Tuning a minibinder against an Aeromicrobium acetyltransferase

The starting design is a helical minibinder of 77 residues. It lays its first helix against a helical patch on its target, a GNAT family N-acetyltransferase from Aeromicrobium. Every structure and outcome here is predicted, and none comes from measurement.

Target sequence: MKVIRAQLAEVSEAAPLFAAYREFYGEPYDLEASASFLARRLARDESIVLIVRDGDRAVGFSQIYPAFSSTRLAPIWILNDLYVLEDARGAGAVDALLHTAATLAVDAGAVSIELATAHANLRAQAVYDRSGYQADEVFRHYEKQLP

Starting design: GEEELRELKDDLIILFVNIKLFIDQIKKLRKAIEELEGNEDAKEEIEKMRKQIPEHKKKLIKTIKKIANNPAYIALL

Structure prediction before any mutation:
Amino acid sequence: MKVIRAQLAEVSEAAPLFAAYREFYGEPYDLEASASFLARRLARDESIVLIVRDGDRAVGFSQIYPAFSSTRLAPIWILNDLYVLEDARGAGAVDALLHTAATLAVDAGAVSIELATAHANLRAQAVYDRSGYQADEVFRHYEKQLP
Amino acid sequence: GEEELRELKDDLIILFVNIKLFIDQIKKLRKAIEELEGNEDAKEEIEKMRKQIPEHKKKLIKTIKKIANNPAYIALL
Repeated sequence: MKVIRAQLAEVSEAAPLFAAYREFYGEPYDLEASASFLARRLARDESIVLIVRDGDRAVGFSQIYPAFSSTRLAPIWILNDLYVLEDARGAGAVDALLHTAATLAVDAGAVSIELATAHANLRAQAVYDRSGYQADEVFRHYEKQLP
Repeated sequence: GEEELRELKDDLIILFVNIKLFIDQIKKLRKAIEELEGNEDAKEEIEKMRKQIPEHKKKLIKTIKKIANNPAYIALL
């Protein structure tokens, strides 16, 4: 499996994967909106998008948002999205995406990669555990819906 | 202002990305239809793909019109 870092030219390759990801989480499949979102983030240097290919076929992606740790005075990366097509799971695509994300984060000077997954998503939790991620037992997540 | 122009340029970048998106989708559909042509088990799938091509062409044309009317693009002419 080969991982590339997408530029604007590869948005057309990532967009179907991002649209499928959104649909998996209950949103309508919307190829154009997905491509537009990816392109705007990339054009403003607000994201990093990774694509994993099996041969010529893009089978997964990850979207990362650079951020900061105030108390560590250092960059961090938020791995916000990770998705692999169902028929390509179990062949190392997730591991390749996570490995590449970590390598790029180190090269960029980030001191950590952070992510969240659903409490019920035991499969994703097992993947992250074996990949060296540690569950946060200290801080609780709060959210306020805005108008 | 400067922020308004930046947004228009970003919109223009997105419109060109969408041009490539719709062209790539049409090419992918045409190739898939060609590879499945003659397979009786794939007849329903081929028909679904054929219906998608005109939809992408409509979006492509609409996107071209939006580029032509974008003030940042017009300023380049």

In the middle of the interface, binder I13, I14, V17 and L21 form a nonpolar stripe that covers target L8, V11, L31, A35, A39 and their neighbors. At one end, binder D10 and D11 make salt bridges to target R44 and R40, respectively. At the other, binder K20 and D24 hydrogen bond to target S12. Each trial mutates the current lead, the best binder so far.

Trial 1 changes D to N at position 11, N to R at position 18 and L to F at position 21, and greatly underperforms the starting design in silico. The variant cannot be placed reliably on the target. Neutralizing the partner of target R40 could hurt, as could adding bulk beside target S36 and A35, but these effects cannot be separated.

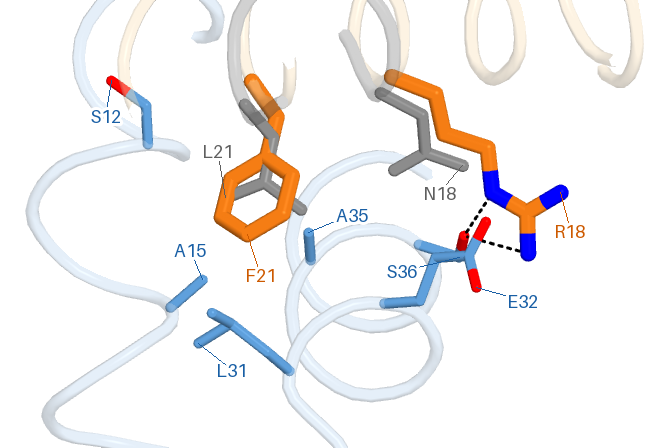
L to F at position 21 and N to R at position 18, with old side chains gray, new ones orange and target residues, including L31, A35 and S36, blue. Throughout, dashed lines are the polar contacts of just the one model drawn; a bond that most other predictions lack is treated as absent in the text.

Trial 2 changes F to W at position 22, E to A at position 34 and K to S at position 59. The set is predicted to stabilize the complex and becomes the current lead. Tryptophan rests against target E32 as phenylalanine did, perhaps covering it better with its broader ring, and binder K20 gains a hydrogen bond to the backbone of target A9. Positions 34 and 59 make no lasting target contact, though they may help indirectly.

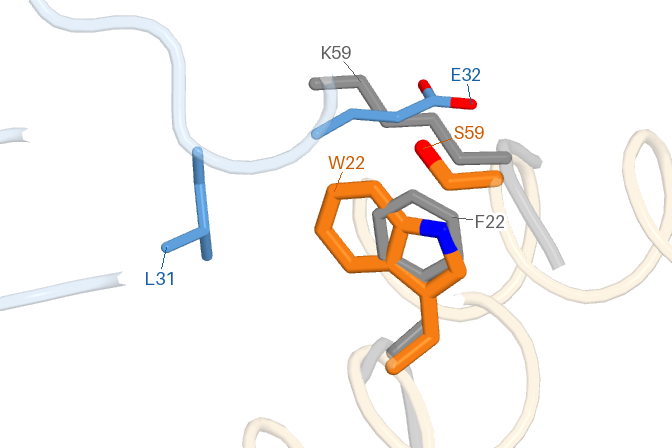
F to W at position 22 and K to S at position 59, with target L31 and E32.

Trial 3, with R to W at position 6, V to A at position 17 and D to E at position 24, underperforms badly in silico. Valine fitted among target L8, V11 and A39, whereas alanine only grazes A39, probably leaving a hollow. Target S12 also loses its hydrogen bonds to binder positions 20 and 24. Removing the positive binder R6 from beside target R44 evidently does not compensate.

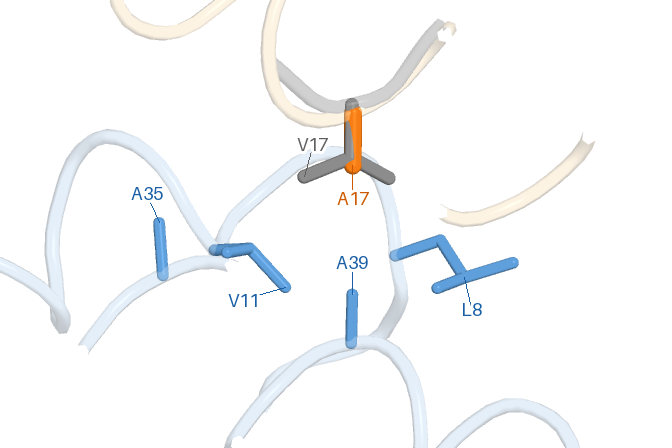
V to A at position 17, with target L8, V11 and A39.

In trial 4, R to P at position 6 and L to A at position 21 are predicted to destabilize the complex severely. No dependable binding arrangement emerges. Alanine is probably too short to span target S12, L31 and A35 as leucine did, and proline, which lacks a backbone NH, may disturb the binding helix.

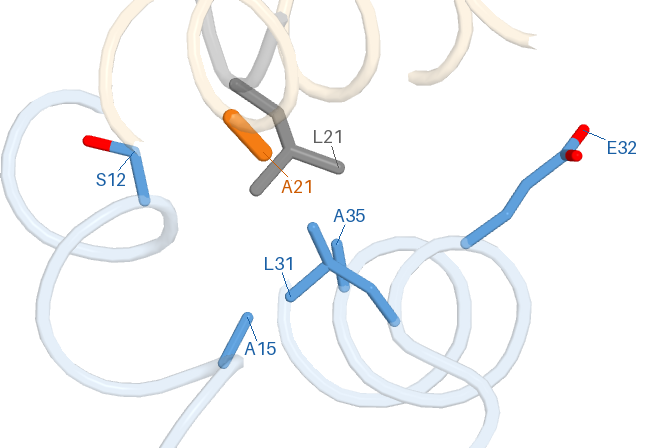
L to A at position 21, with target S12, L31 and A35.

Trial 5 combines E to L at position 7, N to F at position 18 and L to Q at position 21. It underperforms by a wide margin in silico, and its placement is uncertain. Binder E7 only brushed target R44, so likelier causes are the polar amide at the nonpolar position 21 or a rigid ring crowding target S36.

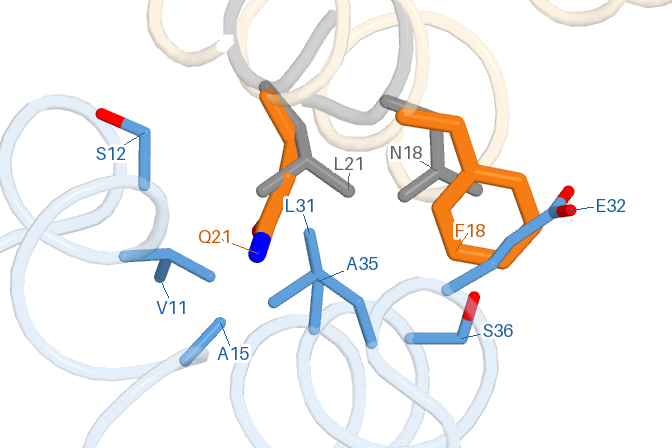
L to Q at position 21 and N to F at position 18, overlaid on the current lead's pose, with target L31, A35 and S36.

Trial 6 makes D to E at position 10, I to V at position 13 and L to F at position 21, and the predicted destabilization is large. There is no trustworthy pose to inspect. Each mutation keeps the charge or nonpolar character of the original, which suggests that size and shape matter somewhere along the stretch facing target R44, L8 and L31.

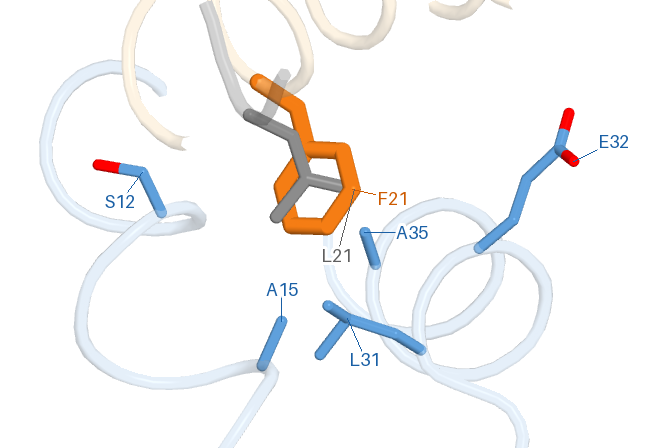
L to F at position 21, with target S12, L31 and A35.

With R to E at position 6 and D to K at position 10, trial 7 underperforms in silico. In the current lead, binder D10 pairs with both target R40 and R44. Lysine gives up those salt bridges and sets a positive charge beside R44, while the new glutamate finds no steady partner. Binder I13 also loses its contact with target A43.

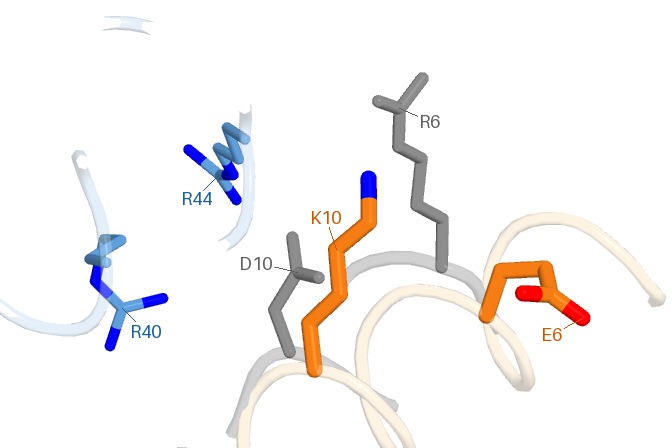
D to K at position 10 and R to E at position 6, with target R40 and R44.

Trial 8 changes D to N at position 10 and D to S at position 24, which is predicted to destabilize the complex. Asparagine is about the size of aspartate but neutral, and it only skims the target arginines, suggesting that the charge matters. The other end loosens too, as binder positions 20 and 24 stop hydrogen bonding to target S12, so either mutation could be responsible.

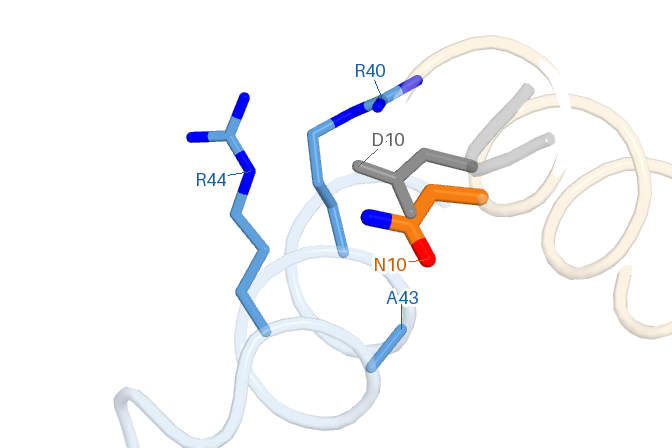
D to N at position 10, with target R40, A43 and R44.

Trial 9 changes I to V at position 14 and H to Y at position 56. It outperforms the current lead in silico, and both mutations are kept. Valine preserves the packing against target S36 and R40. Tyrosine reaches from the binder's second helix to target L31, which histidine did not steadily touch. That wider footprint is a plausible source of the gain, although valine may contribute.

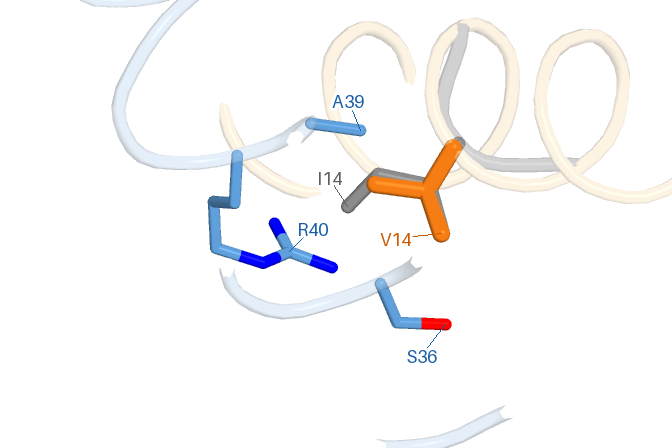
I to V at position 14, with target S36, A39 and R40.

In trial 10, R to M at position 6 and I to L at position 13 leave predicted stability about the same, and neither is kept. Leucine meets target L8 and A43 just as isoleucine did. Methionine removes a like charge near target R44, but binder positions 6 and 10 pack less against that arginine, so the effects may cancel.

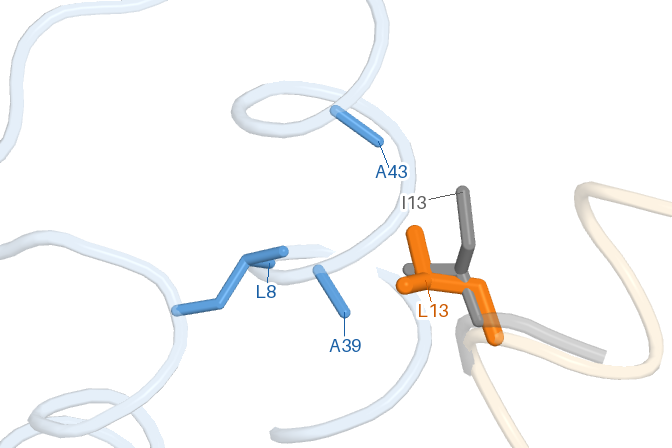
I to L at position 13, with target L8, A39 and A43.

Trial 11 brings R to P at position 6, L to M at position 21 and Y to F at position 56, and underperforms in silico. Methionine retains leucine's contacts, but position 56 lets go of target L31 and position 6 of target R44. Those losses, or strain from proline, apparently outweigh a new salt bridge between binder K66 and target E32.

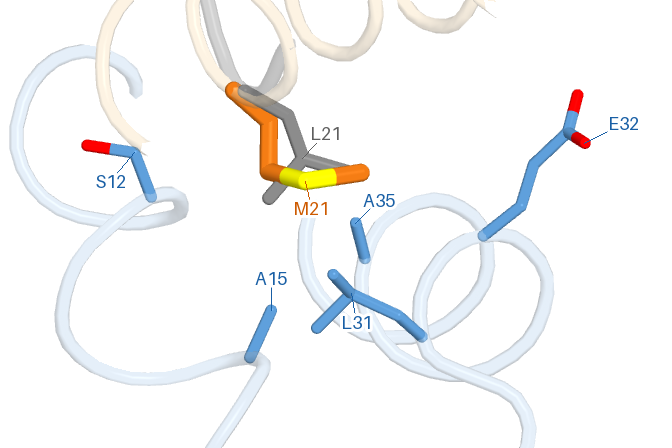
L to M at position 21, with target S12, L31 and A35.

Trial 12, V to D at position 14 with V to I at position 17, is predicted to destabilize the complex greatly. Aspartate gains a hydrogen bond to target S36 and a salt bridge to target R40. However, isoleucine keeps only target V11 among valine's partners, and binder I13 loses target L8. New polar bonds seem a poor trade for central packing, perhaps because a partly buried charge must shed its water.

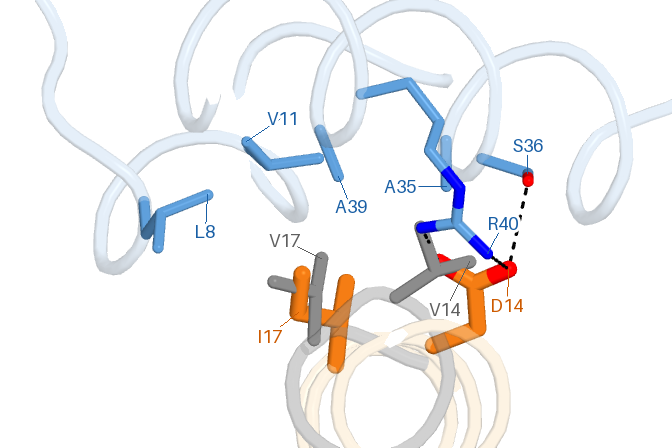
V to I at position 17 and V to D at position 14, with target V11, S36 and R40.

Trial 13 makes N to L at position 18, D to A at position 41 and K to R at position 62. The variant outperforms the current lead in silico and replaces it. Position 18 trades a hydrogen bond to target S36 for packing against target E32, while binder L21 slips off target A35. Leucine may gain by covering the glutamate's carbon chain, though the other mutations, which do not steadily contact the target, could also contribute.

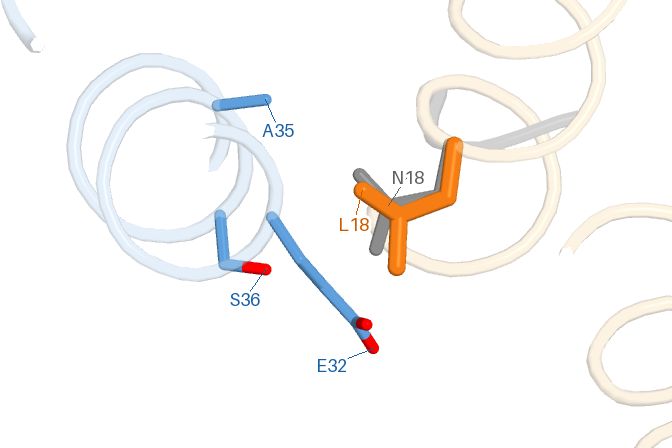
N to L at position 18, with target E32, A35 and S36.

In trial 14, L to N at position 8 and Q to M at position 25 roughly tie with the current lead in silico and are dropped. Methionine lies against target L31 as glutamine did, and position 8 stays out of the interface. Binder K66 again pairs with target E32, without evident benefit.

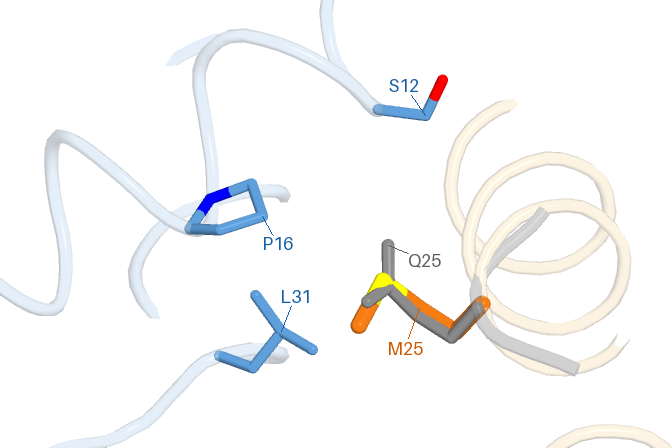
Q to M at position 25, with target S12, P16 and L31.

Trial 15 changes D to N at position 11, V to I at position 17 and L to A at position 21, and underperforms heavily in silico. The salt bridge to target R40 becomes a hydrogen bond, position 17 loses target A39, and position 21 loses target L31. Isoleucine again contacts less than the smaller valine, hinting that it fits this spot poorly.

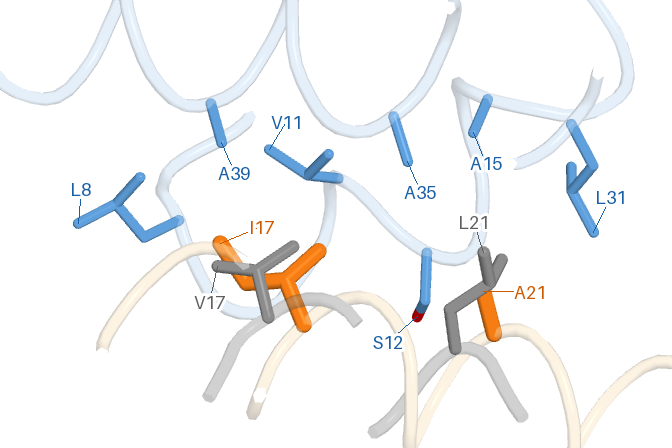
V to I at position 17 and L to A at position 21, with target V11, L31 and A39.

Trial 16 introduces K to R at position 51 and L to M at position 76. Predicted stability is essentially unchanged, and the current lead stays. These are conservative swaps in the second and third helices, and neither site engages the target before or after.

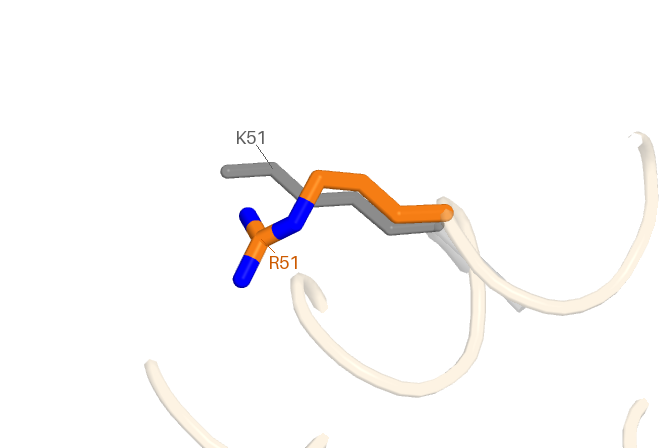
K to R at position 51, with no target residue near enough to draw.

In trial 17, V to K at position 14, V to A at position 17 and L to N at position 21 are predicted to destabilize the complex sharply. The variant has no reliable placement, so its contacts are unknown. It strips away much of the nonpolar stripe and puts a positive charge at a position that faced target R40, either of which could explain the result.

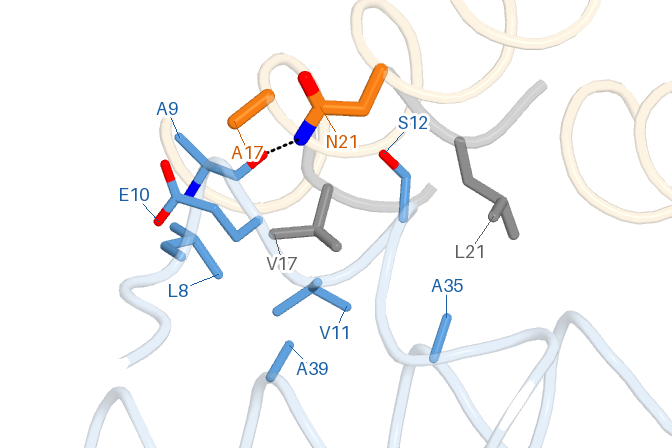
L to N at position 21 and V to A at position 17, with target L8, V11, S12 and A39.

Trial 18, with E to A at position 47 and I to V at position 61, performs on a par with the current lead in silico and is not carried forward. Both sites lie in the second helix, with no stable target contact in either version.

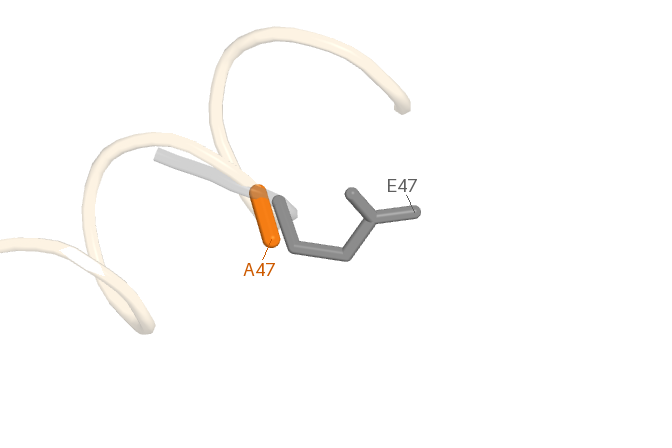
E to A at position 47, with no target residue close enough to show.

The best design overall comes from trial 13 and also carries the mutations of trials 2 and 9. It far outperforms the starting design in silico, and its interface is predicted with confidence.

Final design: GEEELRELKDDLIVLFVLIKLWIDQIKKLRKAIAELEGNEAAKEEIEKMRKQIPEYKKSLIRTIKKIANNPAYIALL

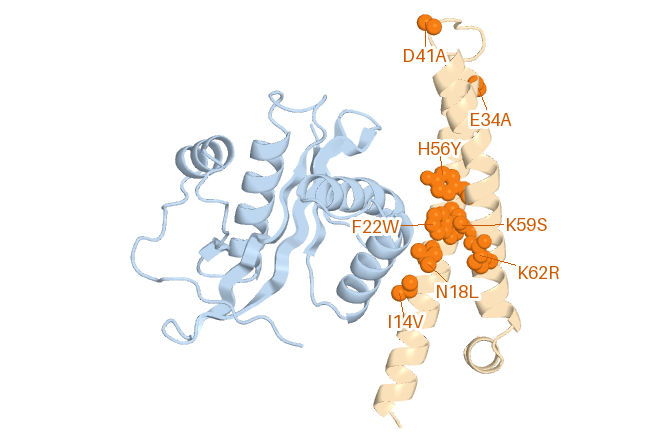
The final complex, with the target pale blue, the binder pale orange and side chains that differ from the start as orange spheres.

Against this target, the predictions favor a helix with a closely fitted aliphatic stripe: I or L at position 13, V or I at 14, V at 17 and L at 21. Every variant that alters position 17 or 21 underperforms in silico, although always alongside other mutations. Around the stripe, they favor aspartates at binder positions 10 and 11 facing target R44 and R40, and binder K20 and D24 as hydrogen bond partners for target S12.

The predicted gains accompany nonpolar or aromatic side chains at the rim, with binder L18 and W22 against target E32 and binder Y56 against target L31, though none is tested alone. The predictions argue against shrinking or enlarging positions 17 and 21, putting polar or charged groups in the stripe, removing the acids that face the target arginines, and placing proline in the binding helix.